Researcher: The target is a cupin domain protein: MPFKNLDDIEEIDILPKIKVKFIHSKNMTLAYWNIQTGATFPNHSHPHEQVATMLEGEFEFKVGDEKRIMKEGDVAIVPPNVTHSGIALTDCNIIDVFFPTREDYVKLTGKNKKKN

The starting design is a 93-residue minibinder: NEKEELKRKFAQAQKEATVEALFHFIIFLRSFNLTPKEKAILKKVLEVFVAFSQMDDKINEEGGTGADKAEEARLLKEVLALMKQLVTSLLNR

In silico complex, binder last:
């Protein structure tokens, strides 16, 4: 089914003050983040390349040793295995694109769809 | 099987005891169908984990006082204890 509507996508309370909707394709995962002011993303890395686009708000984002306050329209590219973290200075909406598909996140969505 | 993977992943997270390792384990825990009681435990895990992560960031960025480092160690012990409660519940059902 190539057409989806975000209103039909399960919203997950993944961390305190952080909600996300995932869309998984064959090769990519998209994450639609809804983040409340003061929320923090813990320092972490993953082998997936990540491109984060700020749609609304101000988010202090650290990628490796570089830190920047990201605002509407800003884009951050996180290379594979680079440590990153962040804190929402306001309420934020962010779209992340991951390549390849985040299988760990796939397990969070539609878990009743897996065959055993 | 799923229970053996849970045991292995928890043991690894305990051994590494880093923000990153605990975060990855939390994501793994969220993949389970949790009972209401288990969801309540997970909520506490998340709250303590965020506090631990924030203290770890403070220490790494600003240099930590002895009190900061003691609080980080306390938060780490607390989050691991809560994770153990949740893991034990999952293994017993």
């Amino acid at each position: 089914m190539p057409f989806k509507n975000l209103d039909d996508i399960e919203e997950i309370d993944i961390l305190p003050k952080i909600k996300v909707k995932f869309i998984h394709s064959k090769n990519m995962t998209l994450a639609y983040w809804n983040i409340q002011t003061g929320a923090t993303f813990p320092n972490h890395s993953h082998p997936h390349e990540q491109v984060a686009t700020m749609l609304e708000g101000e988010f202090e984002f650290k990628v490796g040793d570089e830190k920047r306050i990201m605002k509407e329209g800003d884009v951050a590219i996180v290379p594979p295995n680079v440590t990153h973290s962040g804190i929402a200075l306001t309420d934020c909406n962010i779209i992340d694109v991951f390549f390849p598909t985040r299988e760990d996140y796939v397990k969070l969505t539609g878990k009743n769809k897996k065959k055993n | 099987n799923e229970k053996e993977e849970l045991k292995r992943k928890f043991a690894q997270a305990q051994k590494e005891a880093t923000v990153e390792a605990l975060f990855h384990f939390i994501i793994f825990l969220r993949s389970f169908n949790l009972t209401p009681k288990e969801k309540a435990i997970l909520k506490k895990v998340l709250e303590v984990f965020v506090a631990f992560s924030q203290m770890d960031d403070k220490i790494n960025e600003e240099g930590g006082t002895g009190a900061d480092k003691a609080e980080e160690a306390r938060l780490l012990k607390e989050v691991l204890a809560l994770m153990k409660q949740l893991v034990t519940s999952l293994l017993n059902r």

Where do they meet?

Modeller: Binder helices 2 and 3 lie against three main stretches of the target: Asp13 to Pro16, Thr40 to Ser45, and a helix from Asp104 to Leu108. Every structure and binding outcome here is computed, not measured. Each candidate is built on the reference, the best design so far.

Researcher: Does Arg30Ile with Ala73Lys tend to improve or spoil binding?

Modeller: It tends to spoil predicted binding. Binder Arg30, on helix 2, hydrogen-bonds to the target's Asp13 backbone and rests against Ile14, while binder Ala73 has no steady contact. The candidate cannot be placed reliably, so its contacts are unknown.

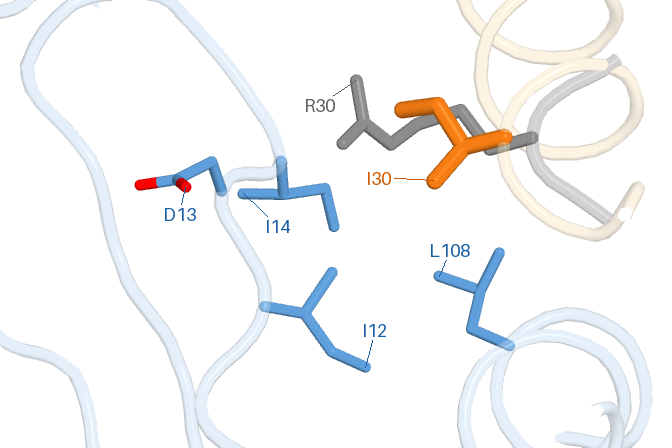
Arg30Ile near target Asp13, Ile14 and Leu108, with the old side chain gray, the new one orange and target residues blue. In every panel, a dashed line is a polar contact in that particular model; a bond that most other predictions lack is treated as absent in the text.

Researcher: Does binding survive Ser53Trp and Asp57Ser intact?

Modeller: No, it is predicted to weaken greatly. Both original helix 3 residues only graze the target around Asn43. No dependable pose emerges; tryptophan may be too bulky, but neither substitution is isolated.

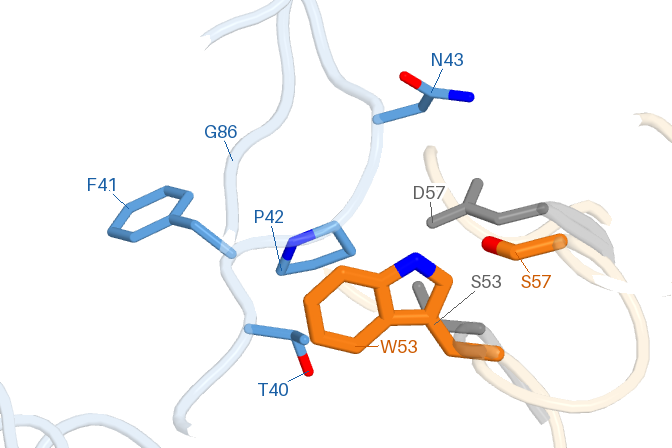
Ser53Trp and Asp57Ser near target Thr40 to Asn43.

Researcher: Do Val19Thr and Glu20Thr render the binder less effective?

Modeller: No, more effective in the prediction, making this the reference. On helix 2, Thr19 trades valine's packing against target Pro42 for a hydrogen bond to the Asn43 backbone. Binder Thr20 still reaches target His44 and the Ser45 backbone. Binder Ser53 and Gln54 also gain hydrogen bonds, which may contribute.

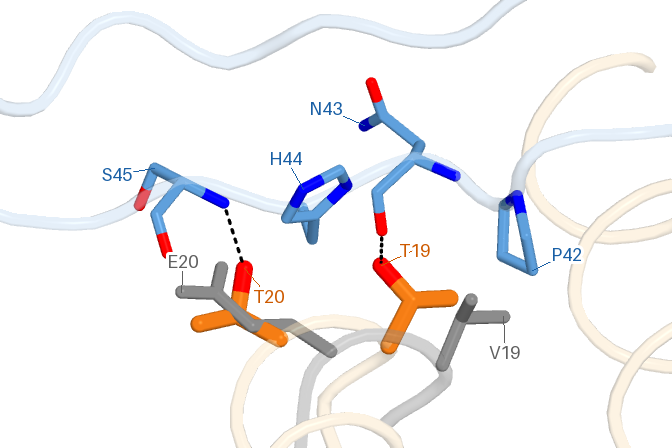
Glu20Thr and Val19Thr near target Pro42 to Ser45.

Researcher: Will the target be bound less tightly after Thr20Glu and Arg30Ala?

Modeller: Yes, far less tightly, by prediction. The pose is uncertain, but alanine is presumably too short to replace arginine's contacts with target Asp13 and Ile14.

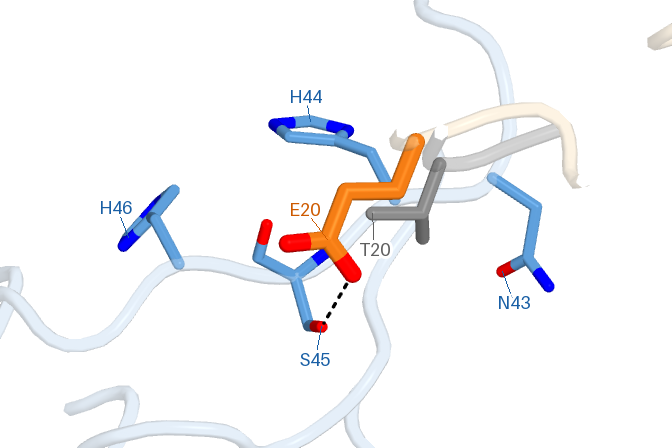
Thr20Glu near target Asn43 to His46.

Researcher: Give a verdict on Phe23Leu, Phe32Met, Leu46His and Glu61Arg: tighter, looser or the same?

Modeller: Much looser, as modelled. Binder position 23 loses target Leu15 and Phe41, and position 46 loses target Pro16. Binder Arg61 pairs with target Glu60 but brings positive charge near Lys62 and Lys67, the former glutamate's partners. A new backbone hydrogen bond from binder Met32 to target Lys111 apparently cannot compensate.

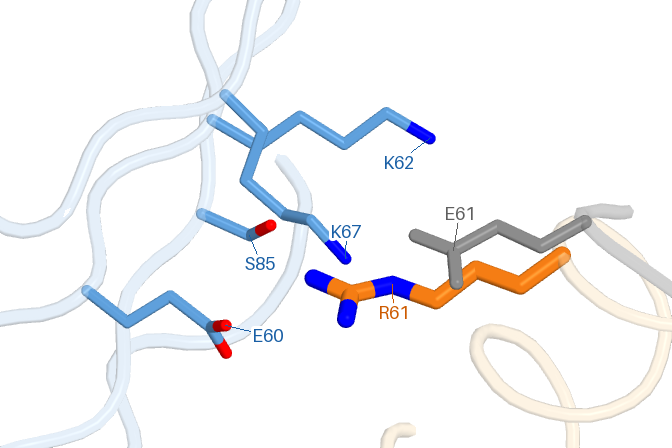
Glu61Arg near target Glu60, Lys62 and Lys67.

Researcher: Do Thr19Val, Thr20Asp, Arg30Ile and Ser53Tyr improve or spoil binding?

Modeller: They improve predicted binding, and all four enter the reference. Binder Tyr53 gives up serine's bond to target Asn43, but spans Thr40, Phe41 and Pro42 and hydrogen-bonds to Thr40. Binder Ile30 loses the bond to target Asp13 and nestles against Ile14 and Leu108. Binder Val19 regains target Pro42, while Asp20 keeps threonine's contacts. Broader nonpolar packing may explain the gain, though Ile30 also appeared in a weaker candidate.

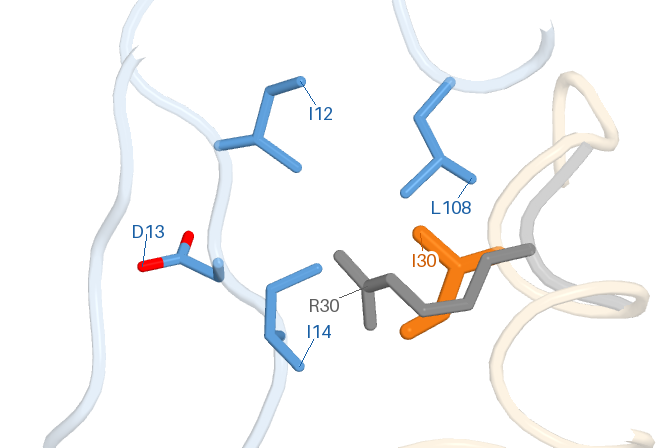
Arg30Ile near target Ile12, Asp13, Ile14 and Leu108.

Researcher: Does binding survive Asn33Gln and Tyr53Met intact?

Modeller: No, computed binding weakens sharply. Binder Met53 still touches target Thr40 and Pro42, but loses Phe41 and the Thr40 hydrogen bonds, suggesting that tyrosine's ring and hydroxyl matter. Binder loop residue 33 shifts from target Lys113 to Lys111.

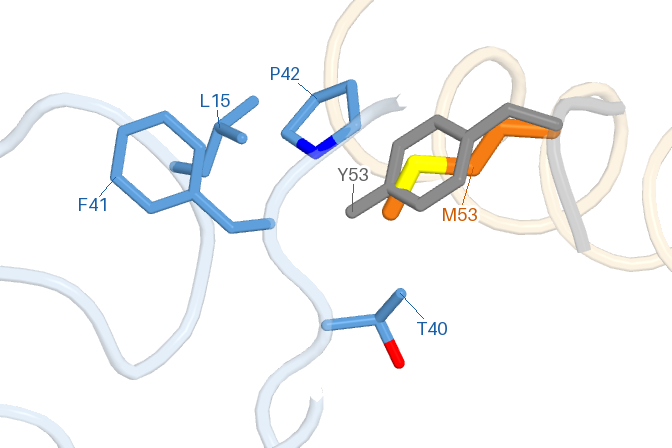
Tyr53Met near target Thr40, Phe41 and Pro42.

Researcher: Does Leu46Phe render the binder less effective?

Modeller: Yes, far less effective in the model. This helix 3 residue now touches target Leu15 as well as Pro16, but binder Val19, Phe23 and Phe49 lose target Pro42, Ile14 and Leu15, respectively. Although other contacts form, the rigid ring seems to disturb the surrounding fit.

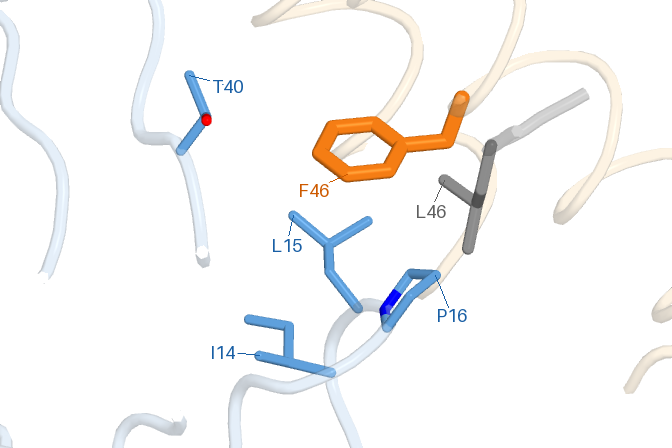
Leu46Phe near target Ile14, Leu15 and Pro16.

Researcher: Will the target be bound less tightly after Glu2Arg and Asp20Glu?

Modeller: Yes, much less tightly, the prediction says. Binder position 2 loses only glancing contacts. Binder Glu20 adds a hydrogen bond to target Ser45, yet Phe23 comes away from target Ile14. The longer acid may nudge helix 2.

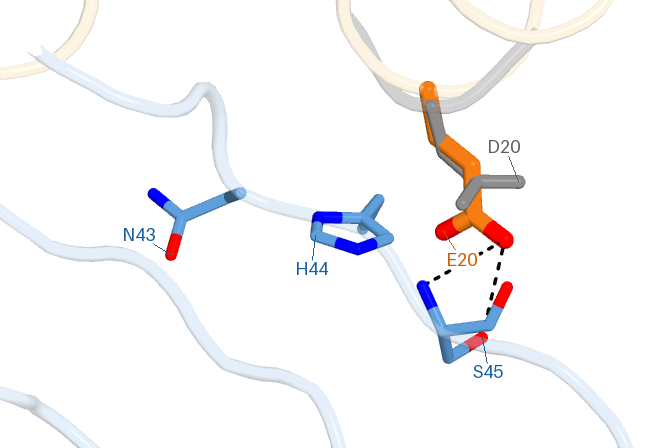
Asp20Glu near target Asn43, His44 and Ser45.

Researcher: What is the verdict on Glu2Asp, Ile30Val, Leu46Lys and Arg93Gly?

Modeller: About the same predicted binding, so the reference stays. Binder Val30 loses isoleucine's packing against target Ile14 and Leu108, while binder Lys46 adds a hydrogen bond to the target's Asp13 backbone and packing against Ile14 and Leu15. These may cancel. Binder positions 2 and 93 lose only marginal contacts.

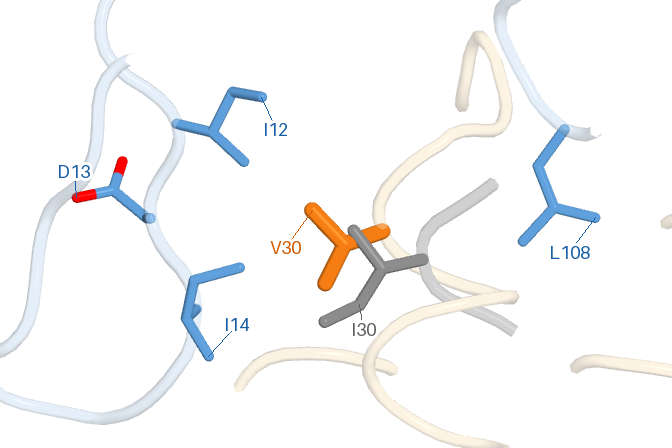
Ile30Val near target Ile12 to Ile14 and Leu108.

Researcher: Do Leu46Arg, Phe49Tyr, Tyr53Arg and Glu61Ile tend to improve or spoil binding?

Modeller: They spoil modelled binding badly. Binder Arg46 bonds to the backbone of target Asp13 and Ile14, and Tyr49 keeps phenylalanine's contacts. However, binder Arg53 loses target Phe41, and Ile61 forfeits the salt bridges to target Lys62 and Lys67. Either loss could contribute.

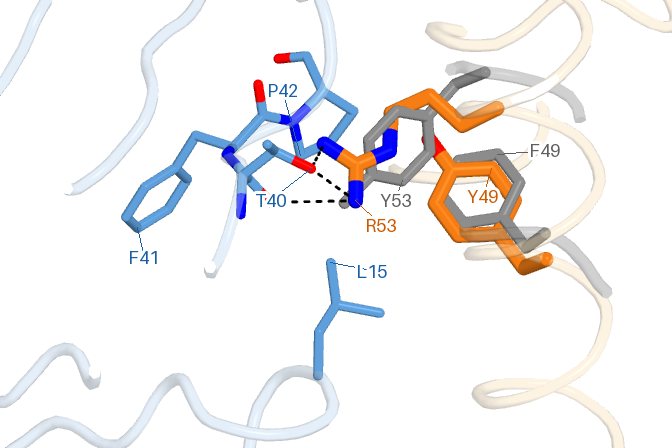
Tyr53Arg and Phe49Tyr near target Leu15 and Thr40 to Pro42.

Researcher: Does binding survive Ala73Lys alone?

Modeller: Yes, it is predicted to stay essentially intact, and the reference is unchanged. Neither side chain holds a target contact. This hints that Arg30Ile caused the first candidate's setback, in that earlier background.

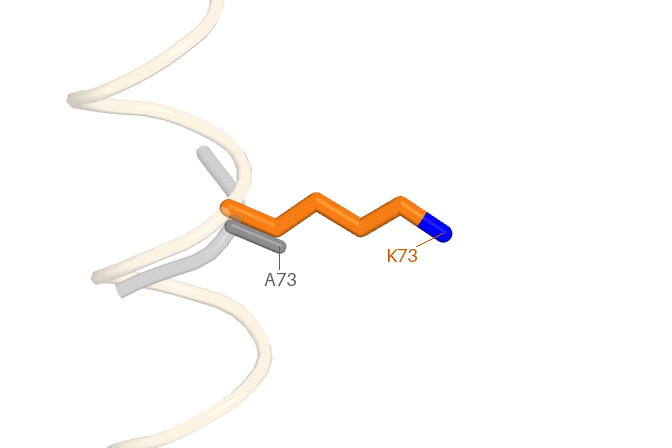
Ala73Lys, with no target residue close enough to draw.

Researcher: Does Tyr53Arg alone make the binder less effective?

Modeller: Yes, far less effective by prediction, with no trustworthy pose. A flexible, charged chain appears a poor replacement for a ring lying across target Thr40, Phe41 and Pro42.

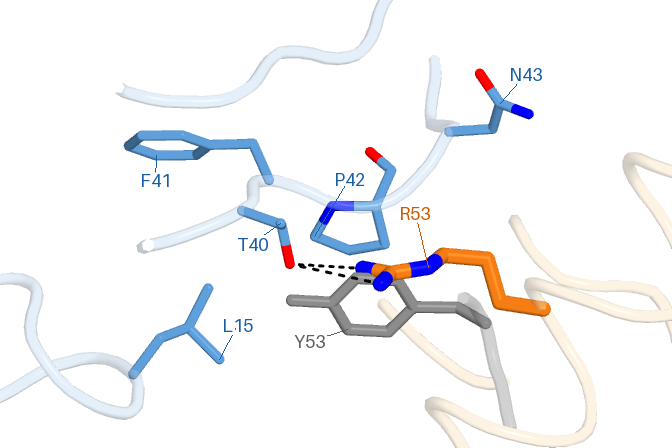
Tyr53Arg near target Leu15 and Thr40 to Asn43.

Researcher: Will the target be held less tightly after Phe23Val?

Modeller: Yes, a much looser hold is expected. From helix 2, valine reaches target Pro42 and His44 but no longer Ile14 or Leu15. Phenylalanine's size is probably needed to bridge the two stretches.

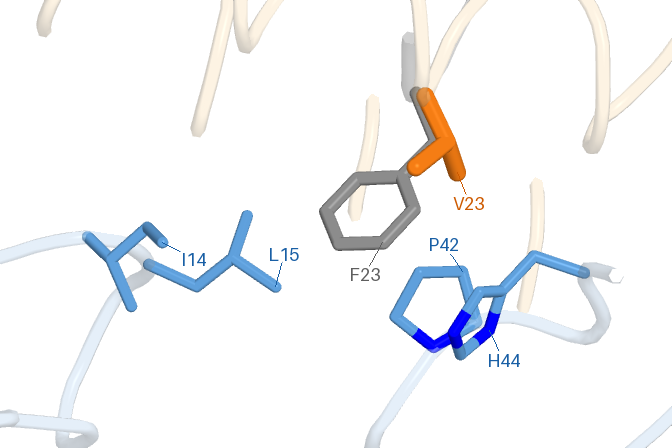
Phe23Val near target Ile14, Leu15, Pro42 and His44.

Researcher: Tighter, looser or the same with Asp20Val, Phe23Tyr, Phe32Leu and Gln54Val?

Modeller: Far looser, as computed, and with no reliable pose to show why. The valine side chains cannot reproduce the hydrogen bonds to target Ser45 and Thr40, and binder Tyr23 may push a hydroxyl into nonpolar surroundings.

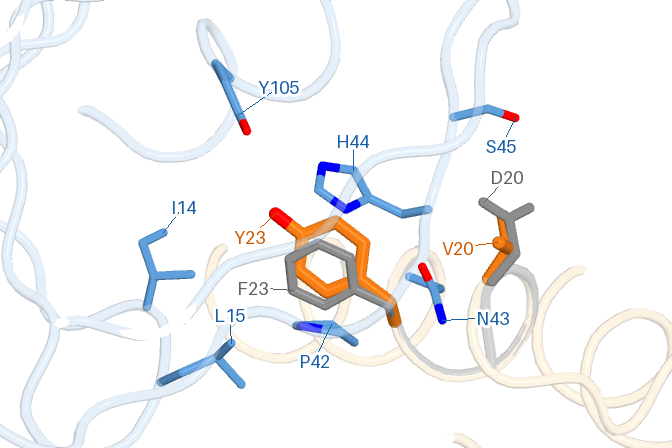
Phe23Tyr and Asp20Val laid onto the reference's pose, near target Ile14, Leu15 and Pro42 to Ser45.

Researcher: Do Phe32Gln, Val45Ile, Tyr53Ser and Asp57Asn improve or spoil binding?

Modeller: They spoil predicted binding. Binder Ser53 merely brushes the target where tyrosine packed broadly, and Asn57 loses aspartate's hydrogen bond to target Asn43. That probably outweighs a backbone bond from binder Gln32 to target Lys111. Binder position 45 makes no steady contact either way.

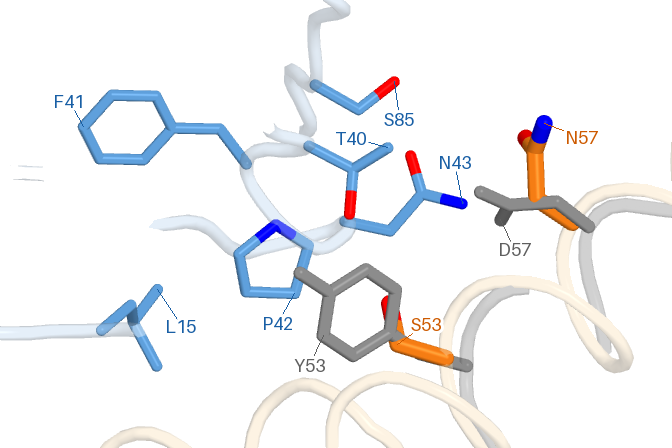
Tyr53Ser and Asp57Asn near target Thr40 to Asn43.

Researcher: Does binding survive Leu46Lys alone?

Modeller: Yes, and it is predicted to improve greatly, giving a new reference. Where leucine met only target Pro16, lysine lies along Ile14, Leu15 and Pro16 and hydrogen-bonds to the Asp13 and Ile14 backbone. Its slender hydrocarbon stem seems to suit the nonpolar surface while delivering an amine to backbone carbonyls.

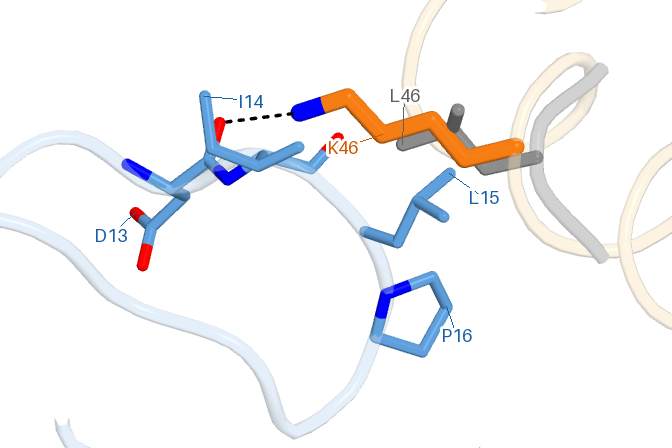
Leu46Lys near target Asp13 to Pro16.

Researcher: Does Val19Trp render the binder less effective?

Modeller: Yes, much less effective in the prediction. Tryptophan leans on target Asn43 instead of Pro42. Binder His24 and Gln54 lose hydrogen bonds, and Tyr53 loses target Phe41, suggesting that the bulk displaces neighbouring contacts.

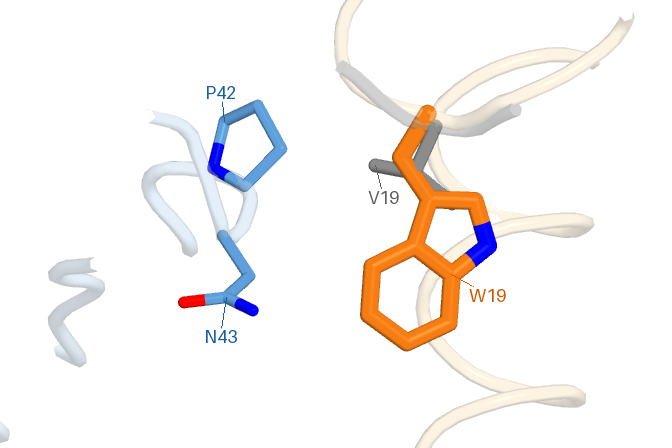
Val19Trp near target Pro42 and Asn43.

Researcher: Which design is best overall?

Modeller: The one carrying Glu20Asp, Arg30Ile, Leu46Lys and Ser53Tyr, predicted to bind far better than the start, with a confidently modelled interface: NEKEELKRKFAQAQKEATVDALFHFIIFLISFNLTPKEKAILKKVKEVFVAFYQMDDKINEEGGTGADKAEEARLLKEVLALMKQLVTSLLNR

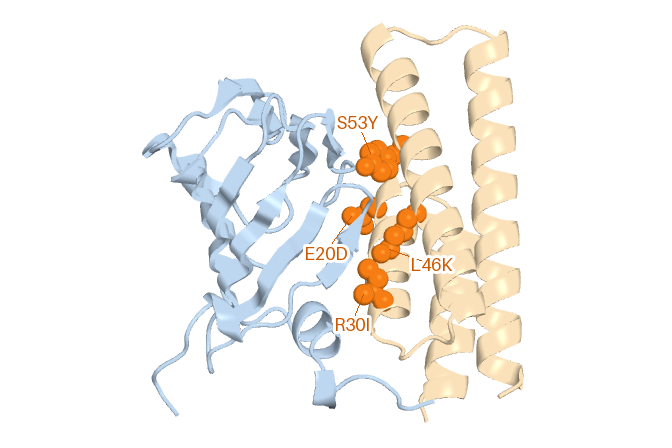
The final complex, with the target pale blue, the binder pale orange and side chains that differ from the start as orange spheres.

Researcher: What does this target want from a binder?

Modeller: The predictions favor nonpolar packing over target Ile14, Leu15, Pro16 and Pro42, edged with hydrogen bonds to the target's backbone. On the binder, single substitutions support a compact residue at 19, phenylalanine at 23, lysine at 46 and tyrosine at 53. Less directly, combined substitutions favor a short polar residue at 20, facing target Ser45, and isoleucine at 30 in the final background. Binder Gln54 and Asp57 add hydrogen bonds to target Thr40 and Asn43.

The predictions disfavor bulky rings at binder positions 19 and 46, shrinking Phe23, replacing Tyr53 and, more tentatively, placing positive charge near target Lys62 and Lys67.